# Substitutions in a minibinder against a Desulfobulbus LexA family protein

Target, a LexA family protein from Desulfobulbus: MQPPTARDIEIIGRPEASAGVAVALAVASVSAGFPSPAEDYIEQALDLNDLLITNPPATFFVRVTGTSMIEAGIHPDDILAVDRSREARHGDIVIAIVNGELTVKELATTPVLRLIPRNSAYEPIVLREHDDFEIIGKVTGLVRRFR

Starting binder: RIDFEDRAKAIKDFNQLVKDAKENDGFIELEIESDDDYLVTIEYGDDTYYYSFKRIDGKLKLISMEVES

Computed backbone of the complex, before any changes:
């Protein structure tokens, strides 16, 4: 189903120190002994890995390469945080393997199980009991760098 | 757009909201608008929160916050 030029996502894996994509931003914390001027900055360091990671052993990142979810605000080159520890529910954005290929879609469980693209140019994928598919995890966040 | 007069409270609310969103099916977006400009968007419950940060002298400063229902 997926020609080489129509990939939807690609796996990045664990958070890495790729400064241009997911940057650990350290914000100087007010030391315990100071009267606080903290209103001008975050009191605790802002760490991008902490911001987007709910369960480190179960979290991984993918890069969006396709356009099937643009009406949901997910664009090519976005980095998605995926949590494998969560059971997916109706309406969740999920990462799935369908016929051996990874995709990002909206999960619908009623009236029938299907994966819905958020782009009217694409068709829903109806998932039948005997089809070869797996829901990998729930998308819980994203990182985007403006060009 | 909601103006706020107490940035220290807004920062505490932001940190709590991030924790709550992580624990309760929230969605967190980070947009890197430039080397110094960051927008964090948090979808939690029926609300969407927008927190703008700017790097000034090596530190992130909360610039604005807005909430939509």
């Amino acid at each position: 189903m997926q020609p080489p030029t129509a990939r939807d996502i690609e796996i990045i894996g664990r958070p890495e120190a790729s400064a241009g994509v997911a940057v650990a931003l350290a914000v100087a914390s007010v030391s315990a002994g100071f009267p606080s001027p903290a209103e001008d900055y975050i009191e605790q360091a802002l760490d991008l890995n902490d911001l987007l990671i709910t369960n480190p052993p179960a979290t991984f990142f993918v890069r969006v390469t396709g356009t099937s979810m643009i009406e949901a605000g997910i664009h090519p080159d976005d980095i998605l945080a995926v949590d494998r520890s969560r059971e997916a529910r109706h309406g969740d954005i999920v990462i799935a393997i369908v016929n051996g290929e990874l995709t990002v879609k909206e999960l619908a469980t009623t009236p029938v199980l299907r994966l819905i693209p958020r782009n009217s140019a694409y068709e829903p994928i109806v998932l039948r009991e005997h089809d070869d598919f797996e829901i990998i995890g729930k998308v819980t966040g994203l990182v985007r760098r403006f060009r | 757009r909601i103006d706020f007069e107490d940035r220290a409270k807004a920062i505490k609310d932001f940190n709590q909201l991030v924790k709550d969103a992580k624990e309760n099916d929230g969605f967190i977006e980070l947009e890197i608008e430039s080397d110094d400009d960051y927008l964090v968007t948090i979808e939690y419950g029926d609300d969407t929160y927008y927190y703008s940060f700017k790097r000034i002298d090596g530190k992130l400063k909360l610039i604005s916050m807005e909430v939509e229902s």

All structures and binding effects described here were predicted by computation, and none was measured experimentally.

Design 1. E29K reversed the charge of a residue in the binder's first strand that lay against target Leu142. With E29K, the binder was predicted to bind more avidly than the starting design, and it became the baseline. Lys29 still touched Leu142, so the contacts did not explain the gain.

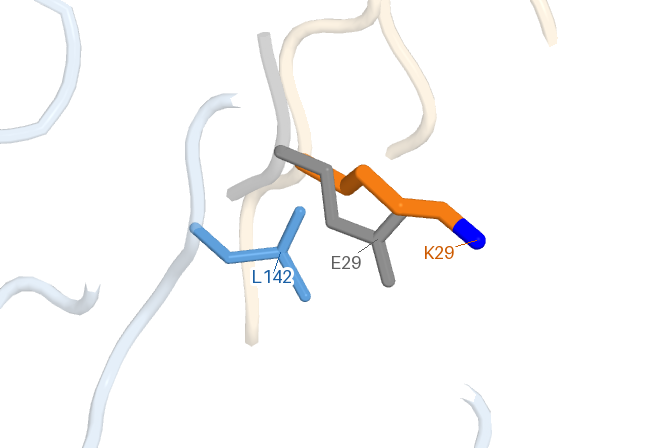
E29K beside target Leu142, with the old side chain gray, the new one orange and target residues blue. In every panel, a dashed line is a polar contact in that particular model; some don't hold up in repeat predictions, and the text doesn't count them.

Design 2. F4P in the helix and S34N in the first strand replaced binder residues lacking consistent target contacts. Predicted binding improved, and both were carried forward. Pro4 remained uninvolved, Asn34 formed a backbone hydrogen bond with target Phe146, and binder Leu30 gained contact with target Leu51. Longer strand pairing may have helped, though neither substitution was tested alone.

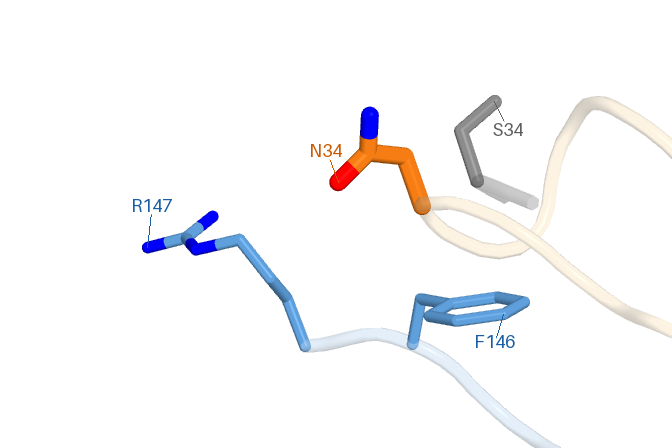
S34N with target Phe146 and Arg147.

Design 3. E5D, L30F, F53M and L60V were combined. Binder Glu5 had no regular partner; Leu30 touched target Leu51 and Val143, Phe53 target Leu46, and Leu60 target Leu48. Modelled against the target, the variant lost affinity and was dropped. The binder shifted, placing Phe30 against target Ala28, Leu48 and Val143, and Val60 against target Val30, while Met53 retained Leu46. Shape probably mattered here as well as hydrophobicity.

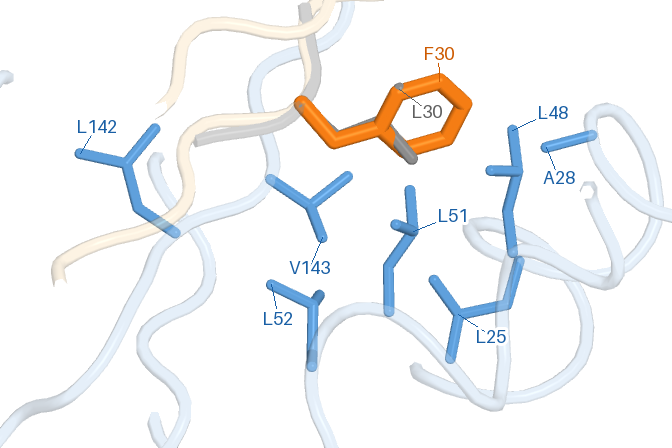
L30F among target Ala28, Leu48, Leu51 and Val143.

Design 4. E31D and L60N altered binder Glu31, which formed a salt bridge with target Arg144 and touched Phe146, and fourth-strand Leu60, which met target Leu48. The variant was predicted to bind less strongly than the baseline and was discarded. Asp31 kept only Phe146, and Asn60 merely grazed the target. The shorter acid, the polar amide or both could have been responsible.

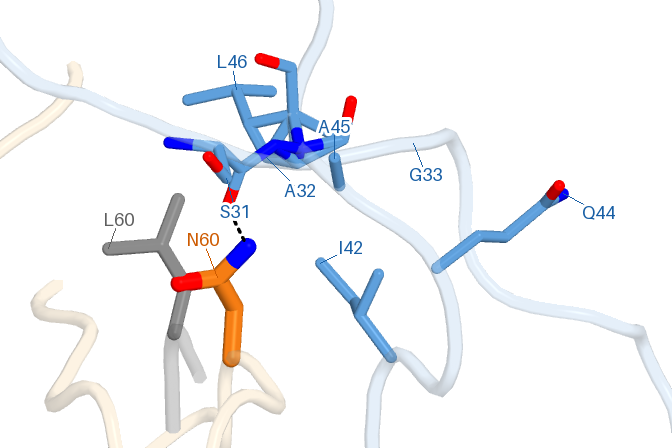
L60N near target Ala32, Ile42, Gln44 and Leu46.

Design 5. F14L, D25T, L30M and F53Y came together. Binder Phe14 and Phe53 had rested on target Leu46, loop residue Asp25 paired with target Arg86 and Lys138, and Leu30 met target Leu51 and Val143. The set greatly diminished predicted affinity and was rejected. In a shifted pose, Leu14 and Tyr53 disengaged, Thr25 formed no salt bridges, and Met30 exchanged target Leu51 for Leu48. Lost packing and charge pairing plausibly both contributed.

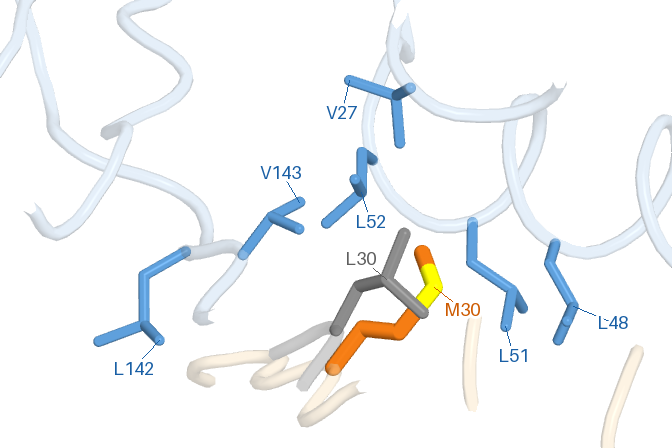
L30M with target Leu48, Leu51 and Val143.

Design 6. I11V shortened a binder helix residue touching target Gln44. With I11V, the binder was expected to bind much as before, and the baseline stood. Val11 met target Ile42 instead, suggesting that the lost methyl group mattered little.

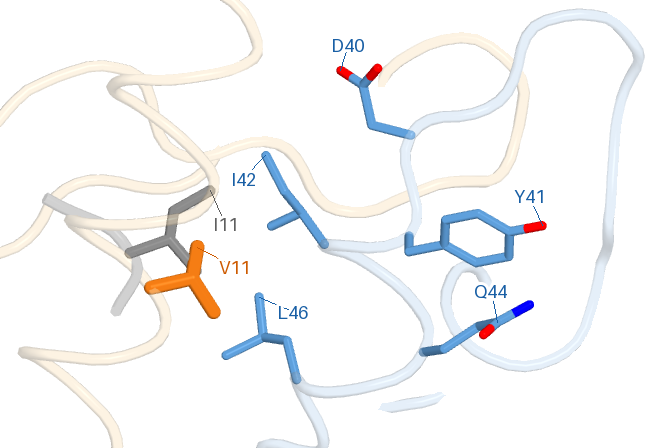
I11V near target Ile42 and Gln44.

Design 7. I11V, N24G, E33F and N34S were combined. Binder Ile11 touched target Gln44, Asn24 had no regular partner, and Glu33 and Asn34 engaged target Phe146 through packing and a backbone hydrogen bond, respectively. The computed verdict was improved binding, and this became the baseline. The binder shifted: Gly24 hydrogen-bonded through its backbone to target Arg86, Phe33 lay against Phe146, and Val11 and Ser34 disengaged. Binder Ile32 gained target Val143, while binder Asp35 lost its salt bridge to target Arg145. A more flexible loop and aromatic packing may have helped, but neither was isolated.

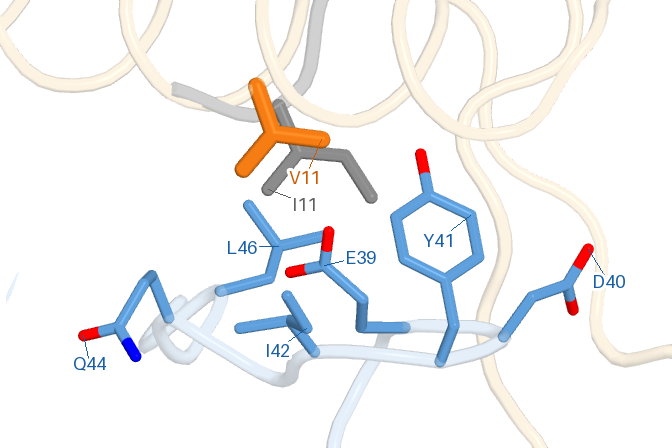
I11V with target Tyr41, Ile42, Gln44 and Leu46.

Design 8. V18P and L60Q replaced binder helix residue Val18, against target Leu51, and Leu60, against target Leu46 and Leu48. The variant showed a large loss in modelled affinity and was dropped. Pro18 retained Leu51, but the binder moved, Gln60 disengaged, and binder Leu30 and Ile32 lost packing. Proline may have distorted the helix, and glutamine probably suited the leucine patch poorly.

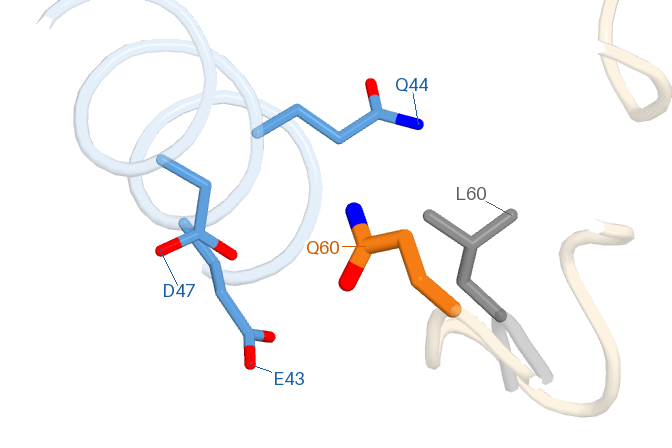
L60Q near target Glu43, Gln44 and Asp47, with the old binder superimposed on the new pose.

Design 9. A8L, F27Y, L30V and I32N changed the helix and first strand. Binder Ala8 touched target Tyr41, Phe27 covered target Val139 through Leu142, Leu30 met target Leu51 and Val143, and Ile32 target Val143 and Arg145. The variant was predicted to bind far less strongly than the baseline and was rejected. Strand hydrogen bonds survived a shift, and Leu8 reached target Ile42, but Tyr27 lost Val139 and Leu142, Val30 lost its packing, and Asn32 lost Val143. Backbone pairing alone appeared insufficient.

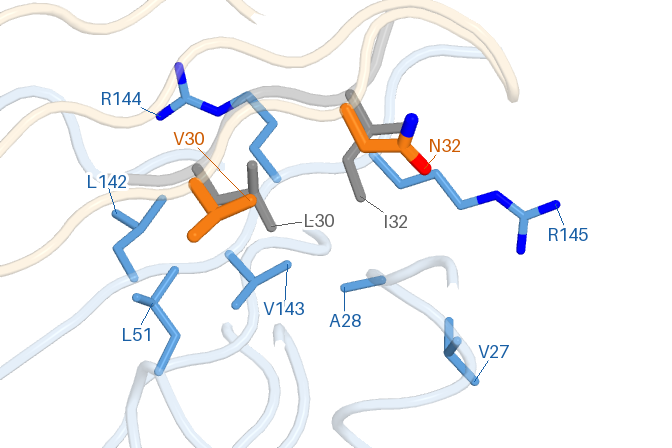
L30V and I32N opposite target Leu51 and Leu142 through Arg145.

Design 10. F27H and Y38Q replaced binder Phe27, over target Val139 through Leu142, and second-strand Tyr38, against target Leu48. The pair sharply diminished computed affinity and was discarded. After repositioning, His27 touched only target Thr140 and Gly141, and Gln38 had no lasting contact. These smaller, more polar residues probably covered the nonpolar surface less well.

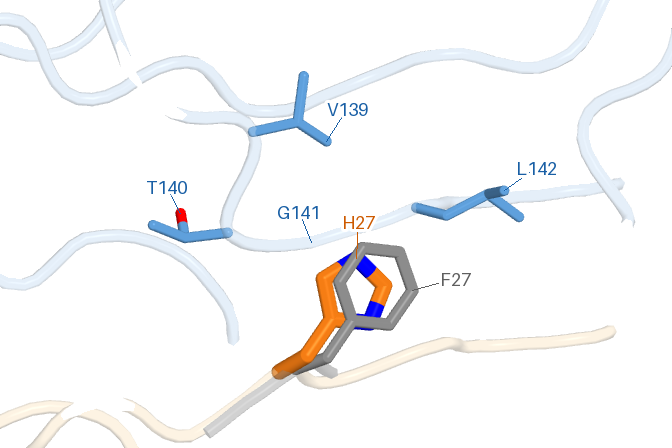
F27H over target Val139 through Leu142.

Design 11. I32D put an acid where binder Ile32 had met target Val143 and Arg145. With I32D, the binder was predicted to bind less avidly, so isoleucine stayed. Asp32 gained a salt bridge to Arg145 but lost Val143, and binder Lys22 left target Thr54 as the pose changed. The new charge pair apparently did not repay the lost packing.

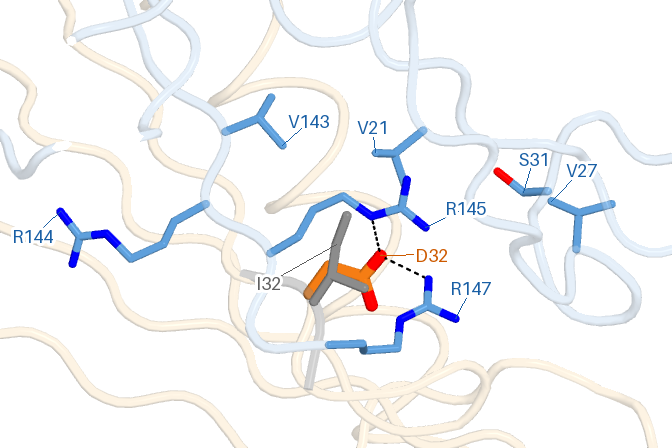
I32D beside target Val143, Arg144 and Arg145.

Design 12. P4F, A10G, K29E and F33L were combined. Binder Pro4 and Ala10 lacked regular partners, while Lys29 touched target Leu142 near the like-charged Arg144, and Phe33 touched target Phe146. Predicted binding worsened, and the baseline stood. Glu29 and Leu33 kept their packing partners, but binder Leu30 lost target Leu51, and Ile32 lost target Val143. Undoing E29K or loosening the helix with glycine may have contributed.

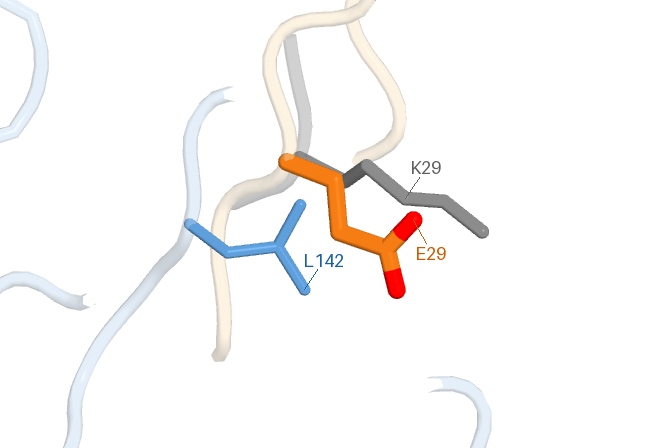
K29E beside target Leu142.

Design 13. F53L and K61R altered binder Phe53, which met target Leu46 from the third strand, and Lys61, salt-bridged to target Asp40. Modelled affinity was essentially unchanged, and neither was adopted. Both new residues made only glancing contacts, suggesting that the original interactions were dispensable.

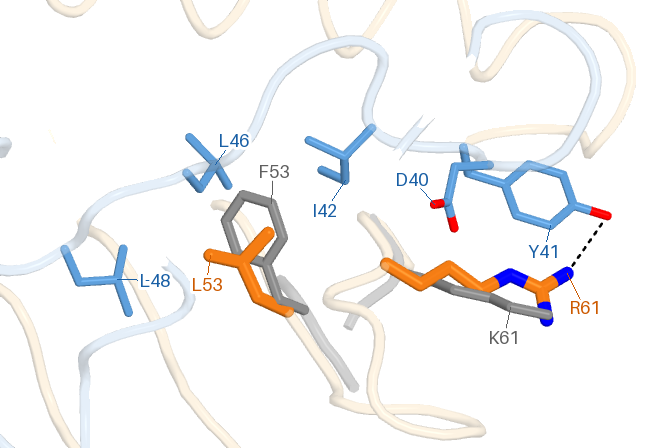
K61R and F53L with target Asp40, Tyr41, Ile42, Leu46 and Leu48.

Design 14. G58S added a side chain at a binder loop position without consistent target contact. The variant was predicted to bind about as strongly as the baseline and was not retained. Ser58 brushed target Ser31, and binder Ile32 lost target Val143 in a shifted pose. The position appeared peripheral.

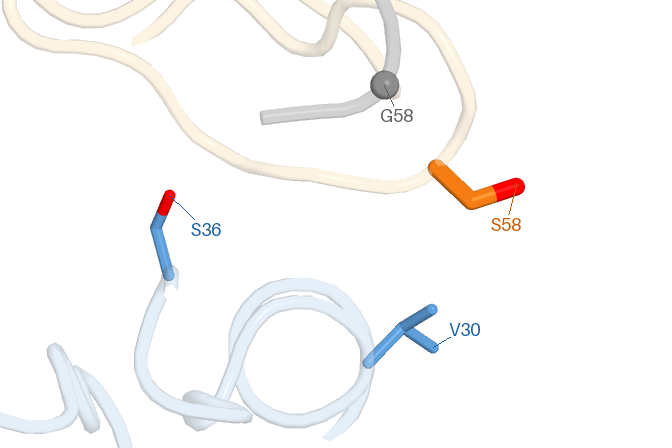
G58S near target Val30 and Ser36.

Design 15. F14Q, L30I, I32A and L60Y replaced hydrophobic binder residues that together covered target Leu46, Leu48, Leu51, Val143 and Arg145. The set greatly reduced predicted affinity and was rejected. The binder moved, and although Ile30 added target Leu48 and Leu52, Gln14 left Leu46, Ala32 lost Val143, and Tyr60 relocated to target Val23 and Ala24. The new contacts apparently could not replace the original hydrophobic fit.

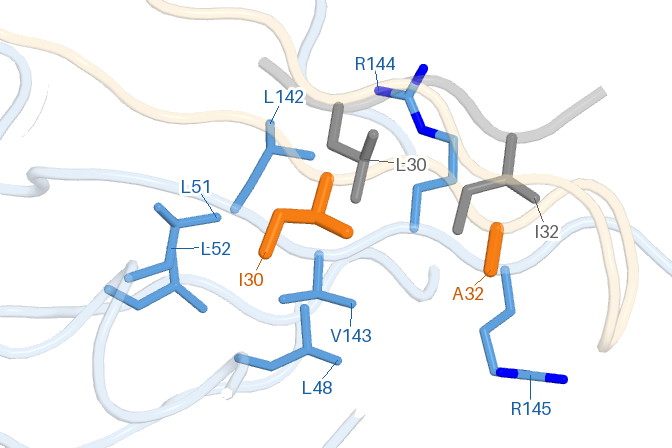
L30I and I32A with target Leu48, Leu51, Leu52, Val143 and Arg145.

Design 16. K22R, D25E, F27S and K59E came together. Binder Lys22 hydrogen-bonded to the target backbone at Asp50, Leu51 and Ile53; Asp25 paired with target Arg86, Arg89 and Lys138; Phe27 covered target Val139 through Leu142; and Lys59 skimmed the target loop around Pro37. With these substitutions, the binder was expected to bind far less avidly, and none was kept. In an altered pose, Arg22 lost Leu51, Glu25 lost Arg86, Ser27 only grazed Thr140, and Glu59 disengaged. Removing the ring was one plausible cause among several.

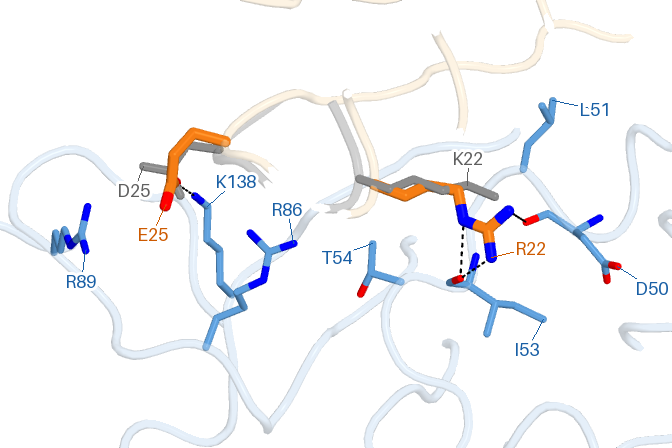
K22R and D25E with target Asp50, Leu51, Ile53, Arg86, Arg89 and Lys138.

Design 17. P4F, K29A, F33K and K54R were combined. Binder Lys29 and Phe33 had touched target Leu142 and Phe146, respectively, while Pro4 and Lys54 lacked regular partners. The computed verdict was weaker binding, and the baseline stood. Both contacts persisted and Phe4 reached target Asp40, but the binder shifted and its Ile32 lost target Val143. The contacts did not single out a cause.

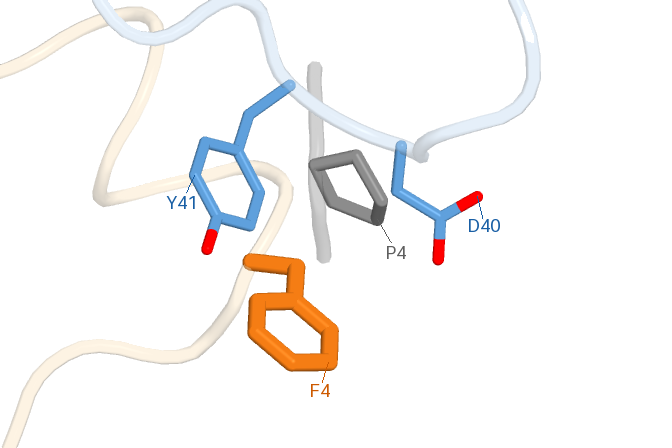
P4F near target Asp40 and Tyr41.

Design 18. E23K, G26A, D35N and F53G were combined. Binder Glu23, Gly26 and Asp35 had lightly touched target Arg86, Thr140 and Val30, respectively, and Phe53 rested on target Leu46. The variant showed a large loss in predicted affinity and was dropped. The pose changed, Asn35 and Gly53 disengaged, and binder Leu30 and Ile32 lost packing. Since Leu53 had been tolerated with little contact, glycine in the strand or alanine in the loop may instead have disturbed the fold.

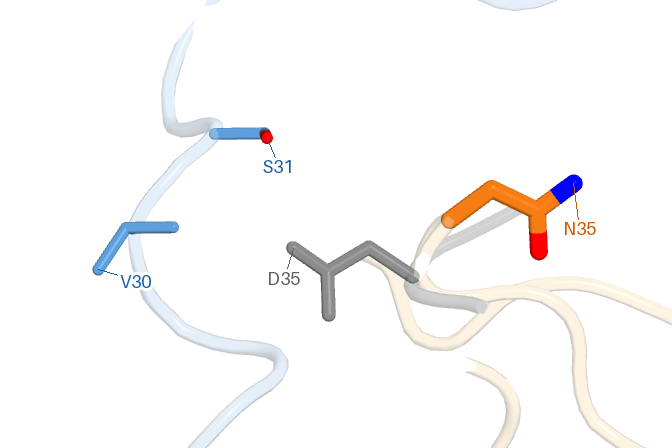
D35N near target Val30 and Ser31.

Design 19. F27L and K61I replaced binder Phe27, over target Val139 through Leu142, and Lys61, paired with target Asp40. The variant was predicted to bind less strongly than the baseline and was discarded. Leu27 lost Leu142, Ile61 met target Glu43, and a shift brought binder Asp25 near the like-charged target Asp92. Losing the Asp40 salt bridge had been tolerated in design 13, making F27L the likelier, though unproven, cause.

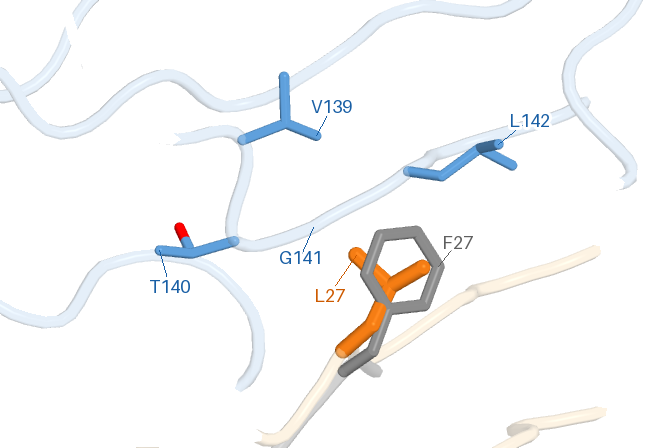
F27L over target Val139 through Leu142.

Design 7 was the best overall and was predicted to bind far better than the start. It carried F4P, I11V, N24G, E29K and E33F, with position 34 restored to serine.

Final binder: RIDPEDRAKAVKDFNQLVKDAKEGDGFIKLEIFSDDDYLVTIEYGDDTYYYSFKRIDGKLKLISMEVES

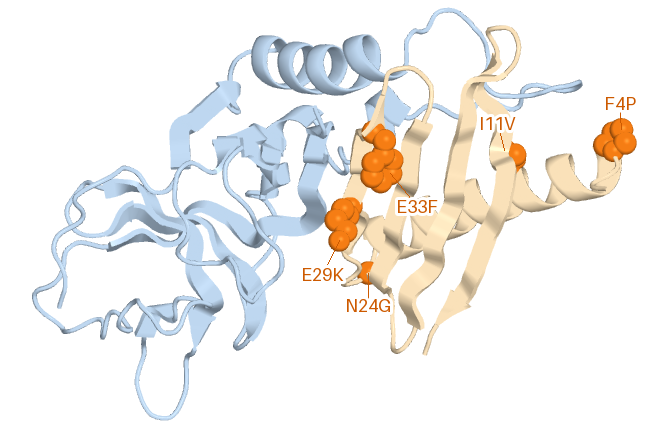
The final complex, with the target pale blue, the binder pale orange and side chains differing from the start as orange spheres.

The predictions favored a binder strand paired, through the backbone of positions 28, 30 and 32, with target Thr140 through Phe146. Hydrophobic side chains supported it: binder Phe27 over target Val139 through Leu142, Ile28 and Leu30 against target Leu51, Ile32 against target Val143, and Phe33 against target Phe146. Binder Phe14, Val18, Tyr38, Val40 and Leu60 covered the target's Leu46, Leu48 and Leu51 patch.

Around this core, the favored binder had Lys22 donating hydrogen bonds to the target backbone, Gly24 and acidic Asp25 facing the basic cluster around target Arg86, and Glu31 reaching target Arg144. Lysine was preferred to glutamate at binder position 29 despite the nearby positive charge, while positions 11, 53, 58 and 61 tolerated modest changes. The predictions disfavored aspartate at 32 and, on evidence from combined substitutions only, replacing Phe14, Asp25, Phe27, Leu30 or Leu60, or placing proline at 18 or glycine at 53.